# Nanobody design against a Vibrio cholerae response regulator

The target is a response regulator transcription factor from Vibrio cholerae, possibly a single domain of it.

Target sequence: MKIMIVEDDRIQATSLKLKLRQLGLDDVILAENGFAALELCNKVGIDLMFCDIRMRQFDGISFFTKIT

Starting nanobody (VHH), numbered sequentially along the chain: DVQLVESGGGLVQPGGSLRLSCAASGRDFSIKTMGWFRQAPGKEREFVVAINFRDRTADAVSLEGRFTISRDNAKNTVYLQINSLRPEDTAVYYCASDEYVRDSAYLPEEYVDYWGQGTLVTVSS

The two are predicted to dock like this:
């Protein structure tokens, strides 16, 4: 299962990745913003995404519309 | 496990060229920021060049464009082309990887998640 974390705070992104690893979820991609995440979705298959709606460089509504 | 293995180091003459390789394994690095650092004897490790997921590159300005990074995603390998070698380029060269996908190609050392073992480049005087 490939998971993406979209989070502009590197410390928070890394912390969540470590928590997922403790749960046995090791296939995790970290992306700084929604535009990076969208481009990565075109290159790799993502099964589950965690997105911080508060990101300064990304409109969560626009990103969600784009991947659907 | 993630593993980065550098190769291609050796003894070269001033003005010569050398290509270093970094073979990556344990996961797909085609979307990661990959880079090269170096550590000369008695000095701190310093940034040389990096490439991000969009193939944008950033290099240390002090190196005057003599260091070029490229990658071959089919081989999961990055390369460092070093041209116009000088004695001050003598160092151990390290491959580095950042797990956090970013728009910037600049790679701060504190962001590096995985290091290779290093390969020694010696430029004769």
């Amino acid at each position: 299962m490939k998971i993406m974390i979209v989070e502009d705070d590197r410390i928070q992104a890394t912390s969540l990745k470590l928590k997922l690893r403790q749960l046995g979820l090791d296939d995790v991609i970290l992306a700084e913003n929604g535009f990076a995440a969208l481009e990565l979705c075109n290159k790799v298959g993502i099964d589950l995404m965690f997105c911080d709606i508060r990101m300064r460089q990304f409109d969560g509504i626009s990103f969600f519309t784009k991947i659907t | 496990d993630v593993q980065l293995v550098e190769s291609g180091g050796g003894l070269v003459q001033p003005g010569g060229s050398l290509r270093l390789s970094c073979a990556a394994s344990g996961r797909d690095f085609s979307i990661k920021t990959m880079g090269w650092f170096r550590q000369a004897p008695g000095k701190e490790r310093e940034f040389v060049v990096a490439i991000n997921f969009r193939d944008r590159t950033a290099d240390a300005v002090s190196l005057e464009g003599r260091f070029t990074i490229s990658r071959d995603n089919a081989k999961n390998t990055v390369y460092l082309q070093i041209n116009s070698l000088r004695p001050e380029d003598t160092a151990v060269y390290y491959c580095a990887s950042d797990e956090y996908v970013r728009d910037s190609a600049y790679l701060p050392e504190e962001y590096v998640d995985y290091w290779g073992q290093g390969t020694l480049v010696t430029v004769s005087s």

All structures and binding effects described here are computed predictions, and none has been measured.

1. Asp103→Pro puts a rigid ring in place of an acid in the nanobody's CDR3. The starting sequence, which is the incumbent, has no reliable placement on the target, so its residues have no assignable contacts. The replacement is expected to reduce affinity. The variant cannot be placed either, leaving the cause unknown.

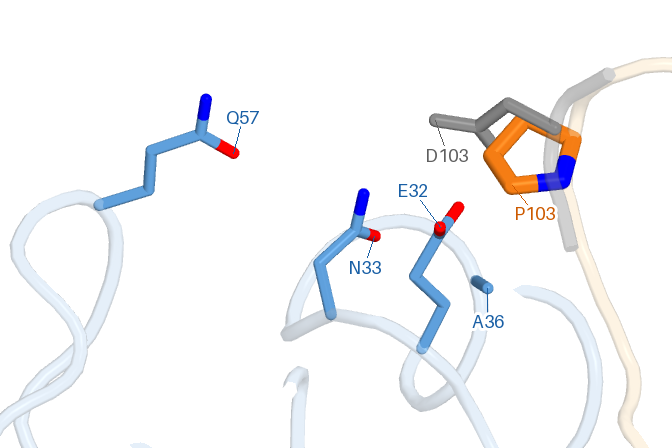
Asp103→Pro with target Glu32, Asn33 and Ala36, showing the old side chain in gray, the new one in orange and target residues in blue. Throughout, dashed lines are the polar contacts of just the one model drawn; the text follows the consensus of the predictions, so the two can differ.

2. Tyr100→Gln/Val101→Tyr removes an aromatic ring from one CDR3 position and adds one at the next, neither with known partners. The design is inferior by the score. Its binding mode remains uncertain, and the two effects cannot be separated.

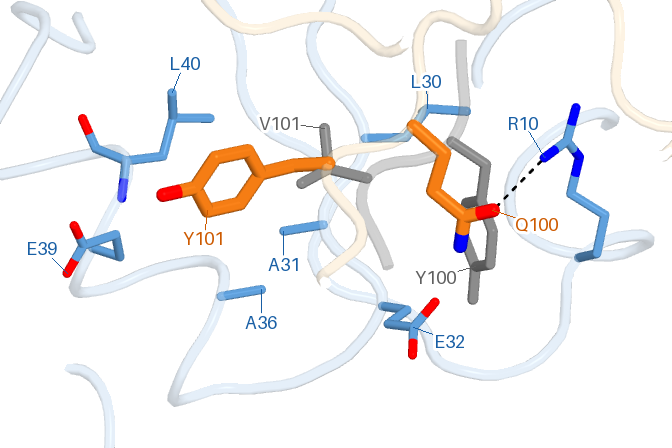
Tyr100→Gln/Val101→Tyr with target Arg10, Leu30, Glu32 and Leu40.

3. Tyr100→Glu/Tyr111→Arg exchanges two CDR3 tyrosines, their contacts undefined, for opposite charges. Affinity is expected to fall. No dependable complex emerges to explain why.

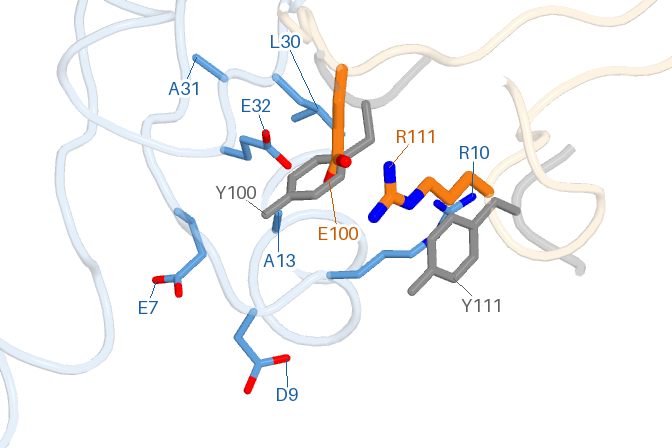
Tyr100→Glu/Tyr111→Arg with target Glu7, Asp9, Arg10 and Glu32.

4. Phe53→Arg/Arg54→Ala removes a ring from CDR2 and shifts a positive charge by one position, again with no established contacts. By the score, this design is inferior to the incumbent. Its position on the target is too uncertain to suggest a reason.

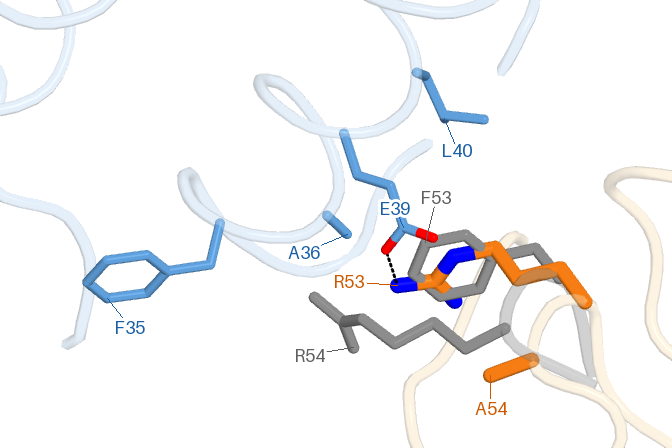
Phe53→Arg/Arg54→Ala with target Phe35, Ala36, Glu39 and Leu40.

5. Ile31→Tyr/Tyr111→Ser enlarges a CDR1 side chain and shrinks one in CDR3, both without known partners. The pair is expected to reduce affinity. The complex is still unresolved, and the starting sequence remains the incumbent.

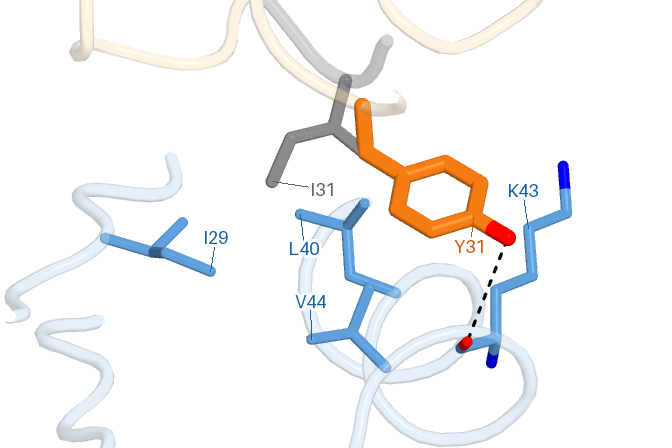
Ile31→Tyr with target Ile29, Leu40, Lys43 and Val44.

6. Asp103→Met/Tyr111→Glu makes one CDR3 position hydrophobic and another acidic, where neither old residue has defined contacts. The design is far superior by the score and becomes the incumbent. The nanobody now has a credible placement: Met103 rests against target Phe35 and Ala36, and its backbone hydrogen-bonds to target Glu32, while the Glu111 backbone bonds to target Arg10. Methionine plausibly suits that nonpolar helix surface better than aspartate, although the gain cannot be assigned to either replacement alone.

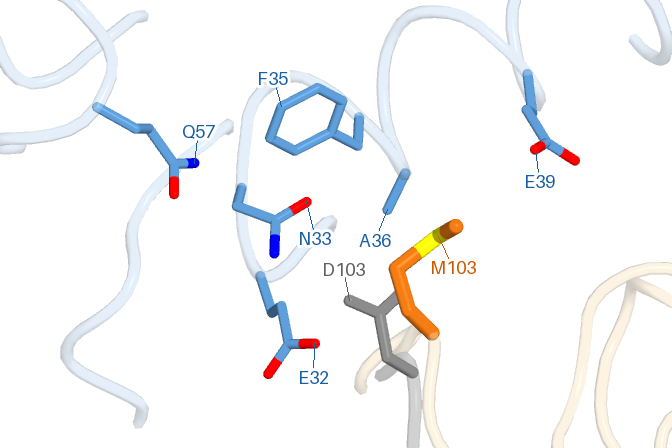
Asp103→Met with target Glu32, Asn33, Phe35 and Ala36.

7. Phe53→Arg/Glu99→Val alters CDR2 and CDR3. Phe53 lies along a target helix, against Ala36, Glu39, Leu40 and Lys43, whereas Glu99 only grazes target Lys17 and Leu30. A large reduction in affinity is expected. The model no longer settles on a binding mode. Arginine may be a poor substitute for a ring on this partly nonpolar surface, but Val99 could also contribute.

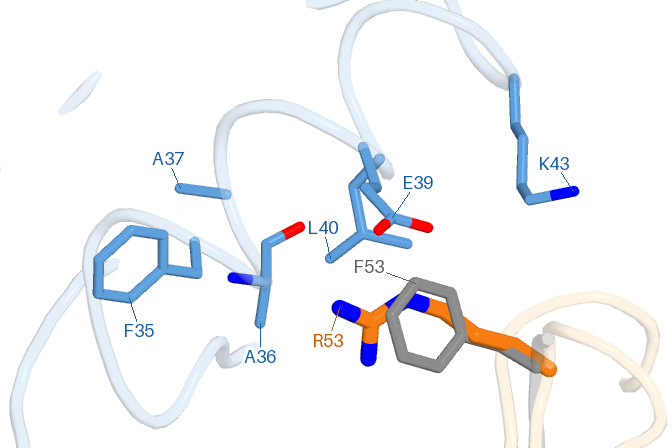
Phe53→Arg, laid onto the earlier design's pose, with target Ala36, Glu39, Leu40 and Lys43.

8. Phe53→Glu/Arg102→Asn replaces the same ring together with a CDR3 arginine that forms a salt bridge with target Glu32 and sits near the like-charged target Arg10. The result is far inferior by the score. Reliable placement is lost, possibly because hydrophobic packing and a charge pair disappear together.

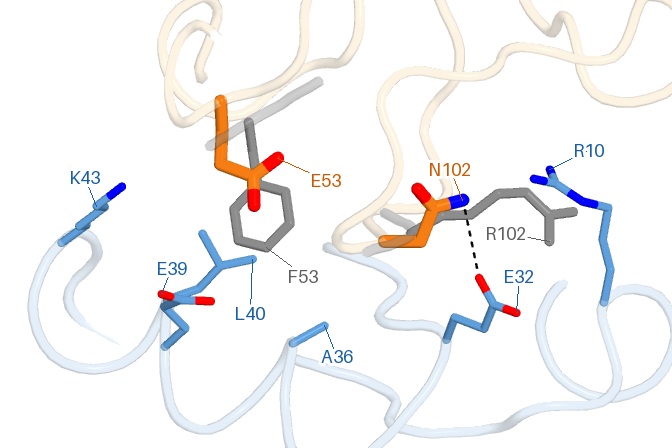
Phe53→Glu/Arg102→Asn with target Arg10, Glu32, Glu39 and Leu40.

9. Arg27→His changes a CDR1 residue that forms salt bridges with target Asp26 and Asp27 and hydrogen-bonds to the backbone of the former. This is expected to reduce affinity. His27 makes no lasting contact with the target. Being shorter and mostly uncharged, histidine probably cannot engage this acidic loop as arginine does.

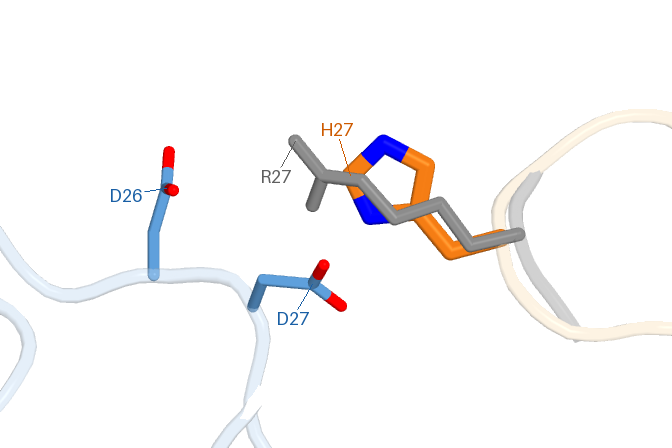
Binder Arg27→His with target Asp26 and Asp27.

10. Arg102→Asn, now alone, replaces the arginine paired with target Glu32 by a short, neutral amide. The design is far inferior by the score. It has no dependable binding mode, so this replacement is enough to unsettle the model even with Phe53 present. Arginine's reach and charge toward target Glu32 seem to outweigh any repulsion from target Arg10.

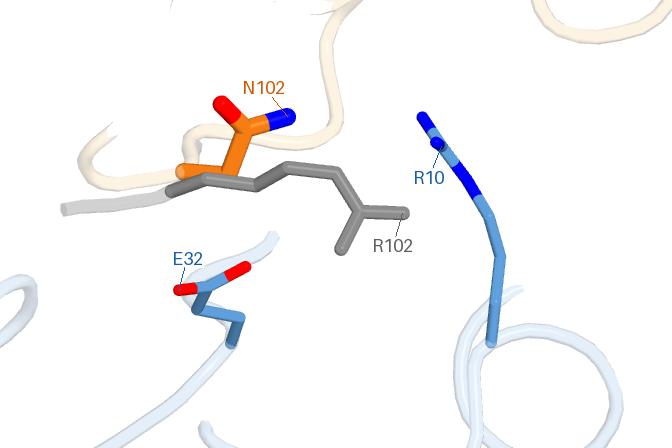
Arg102→Asn with target Arg10 and Glu32.

11. Asp98→Glu/Pro108→Arg lengthens a CDR3 acid that pairs with target Arg10 and replaces a proline with no persistent target contact. The combination is expected to enhance affinity, and both replacements join the incumbent. Glu98 keeps the salt bridge and also packs against target Arg10, while Arg108 finds no regular partner. The extra methylene may improve the fit, though an indirect effect of Arg108 on the loop is possible. Binder Arg102 loses its salt bridge to target Glu32, which suggests that its value goes beyond that charge pair.

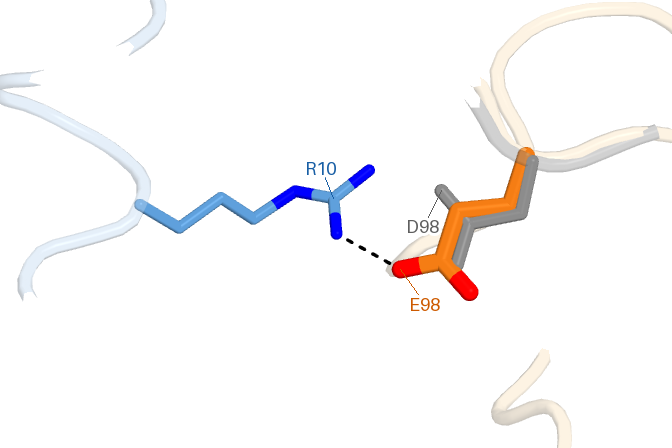
Asp98→Glu with target Arg10.

12. Met103→Pro replaces the residue that covers target Phe35 and Ala36 and bonds through its backbone to target Glu32. Predicted affinity drops sharply. Pro103 only brushes target Glu32 and Asn33. Elsewhere, binder Phe53 loses contact with target Lys43, and binder Asp28 gains contact with target Ile29. Proline has no backbone NH to donate and restricts loop shape, which may explain why it fares worse than both methionine here and aspartate in design 1.

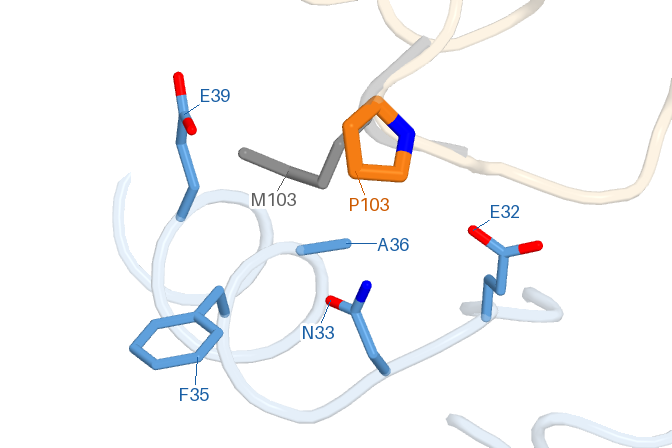
Met103→Pro with target Glu32, Asn33, Phe35 and Ala36.

13. Val101→Tyr enlarges a CDR3 residue that touches target Leu30 and Leu40 and makes backbone-to-backbone hydrogen bonds with target Leu30 and Glu32. Superior by the score, this design becomes the incumbent. Tyr101 retains those interactions and also reaches target Ile29. Binder Ile31 shifts from target Ile29 to Lys43 and Val44, and binder Glu111 gives up packing against target Arg10. The ring probably fills the hydrophobic space between strand and helix more fully. The same replacement appears in design 2, whose result may therefore reflect Gln100 or the different background.

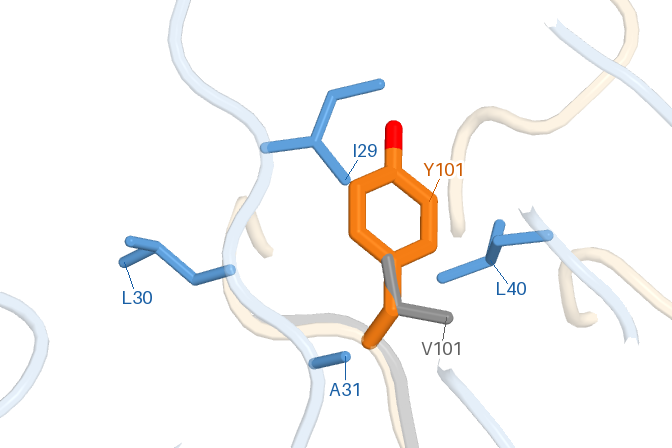
Val101→Tyr with target Ile29, Leu30, Ala31 and Leu40.

14. Asp28→Phe replaces a CDR1 acid that forms a salt bridge with target Lys2 but lies near another acid, target Asp27. It is expected to reduce affinity greatly. Phe28 lies against target Lys2, Asp27, Ile29 and Val44, yet the salt bridge is gone, as is the one between binder Arg27 and target Asp26. Charge pairing appears to matter more here than added nonpolar contact.

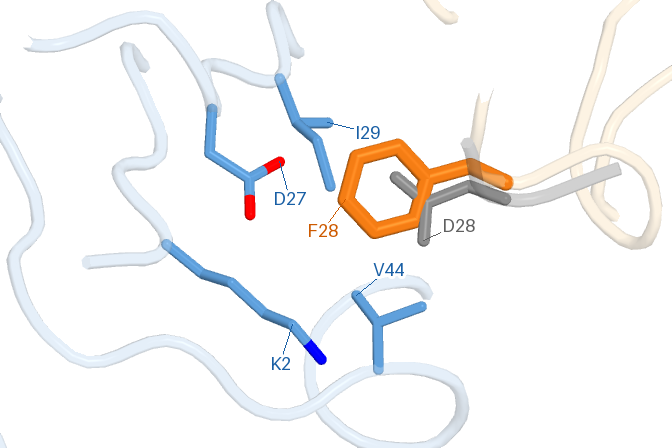
Asp28→Phe with target Lys2, Asp27, Ile29 and Val44.

15. Phe53→Tyr/Glu99→Ser adds a hydroxyl to the ring on the target helix and removes an acid that, in this incumbent, pairs with target Lys17. By the score, the design is far inferior. It cannot be placed with confidence. The hydroxyl may be hard to accommodate, or the salt bridge may be important, but neither replacement is tested alone.

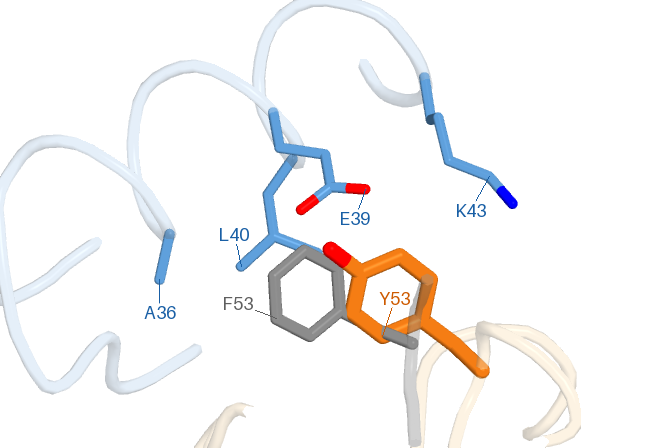
Phe53→Tyr with target Ala36, Glu39, Leu40 and Lys43.

16. Asp28→Thr/Tyr101→Phe neutralizes the partner of target Lys2 and takes the hydroxyl off the ring touching target Ile29, Leu30 and Leu40. Affinity is expected to fall steeply. Phe101 keeps the tyrosine's packing and backbone bonds, whereas Thr28 hardly reaches target Lys2 and Ile29. Binder Arg27 also loses its salt bridge to target Asp26 and its packing against target Asp27. These changes point to position 28 as the likelier cause, in line with design 14.

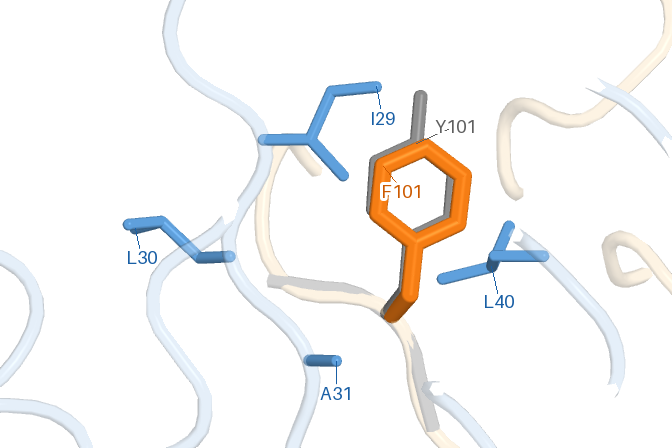
Tyr101→Phe with target Ile29, Leu30, Ala31 and Leu40.

17. Phe53→Gly/Asp113→Trp removes the side chain on the target helix and puts a bulky ring in place of a CDR3 acid paired with target Arg10. This design is far inferior by the score. No trustworthy complex is predicted, perhaps because two separate anchoring points are lost at once.

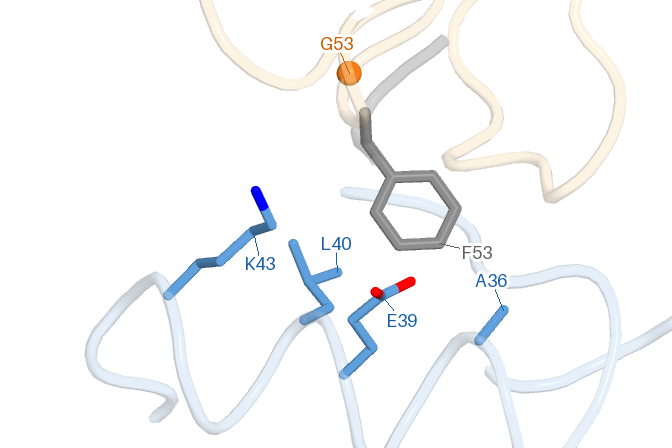
Phe53→Gly with target Ala36, Glu39, Leu40 and Lys43.

18. Arg27→His/Asp28→Ile replaces the neighboring CDR1 charges, the first paired with target Asp26 and Asp27 and the second with target Lys2. The pair is expected to reduce affinity by a wide margin. His27 again has no stable partner, and Ile28 leans on target Lys2 and Ile29. As with phenylalanine at position 28, nonpolar contact seems unable to make up for the missing salt bridges.

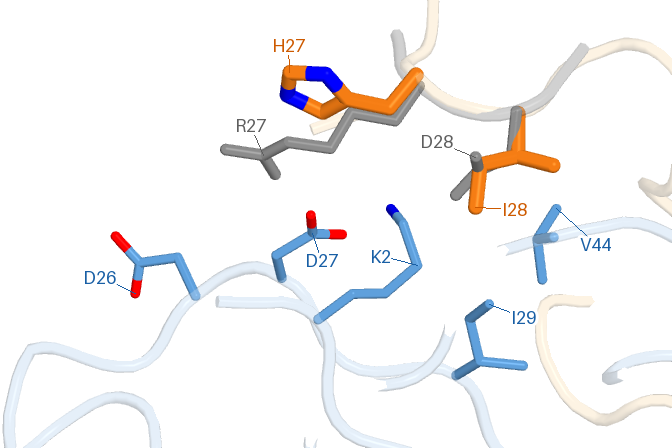
Binder Arg27→His/Asp28→Ile with target Lys2, Asp26, Asp27 and Ile29.

19. Asp113→Trp on its own replaces one of the acids bridging to target Arg10. The outcome is far inferior by the score. Trp113 settles against target Thr14 and Leu18. Binder Arg102 regains its salt bridge to target Glu32, and binder Glu111 packs against target Arg10 while binder Glu98 ceases to. Binder Arg27 loses its bridge to target Asp26. The new hydrophobic contact apparently does not repay the lost charge pair and the wider rearrangement.

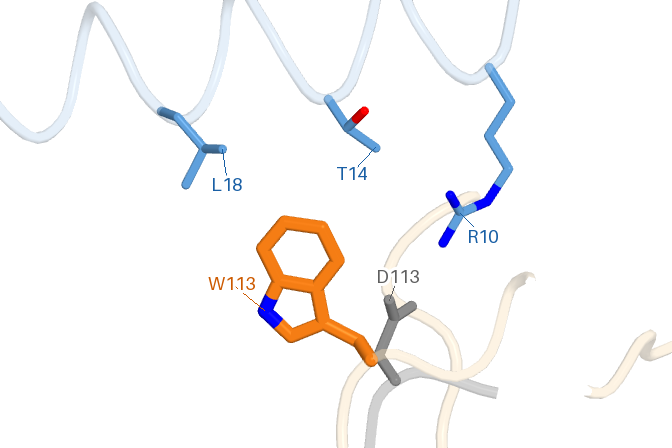
Asp113→Trp with target Arg10, Thr14 and Leu18.

The best design overall is design 13, which carries Asp98→Glu/Val101→Tyr/Asp103→Met/Pro108→Arg/Tyr111→Glu. It is far superior to the starting nanobody by the score, and its interface is predicted with confidence.

Final sequence: DVQLVESGGGLVQPGGSLRLSCAASGRDFSIKTMGWFRQAPGKEREFVVAINFRDRTADAVSLEGRFTISRDNAKNTVYLQINSLRPEDTAVYYCASEEYYRMSAYLREEEVDYWGQGTLVTVSS

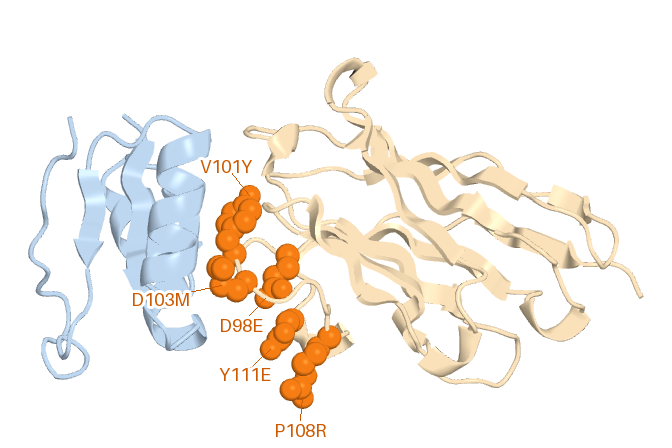
The final complex, with the target in pale blue, the binder in pale orange and the side chains that differ from the start as orange spheres.

Against this target, the predictions favor a hydrophobic center held by backbone hydrogen bonds. An aromatic residue at binder position 101 covers target Ile29, Leu30 and Leu40 while its backbone pairs with target Leu30 and Glu32. Binder Tyr100 packs against target Arg10, Ala13, Leu30 and Glu32 and bonds to the backbone of target Glu7 and Asp8. The binder's nonpolar Met103, Phe53 and Ile31 line the target surface from Phe35 to Val44.

Around that center, the predictions favor complementary charges: binder Arg27 for target Asp26 and Asp27, binder Asp28 for target Lys2, and binder Glu98 and Asp113 for target Arg10, with the long binder Arg102 against target Glu32. Binder Asp1, Arg54 and Glu99 also pair with target Arg21, Glu39 and Lys17, respectively, though their individual contributions are untested.

The changes to avoid, by these predictions, are proline at binder position 103, histidine at 27, asparagine at 102, and hydrophobic side chains in place of the acids at 28 and 113, even when they add contact. Phe53 is best retained, since every design that replaces it is inferior by the score, although each also carries a second replacement.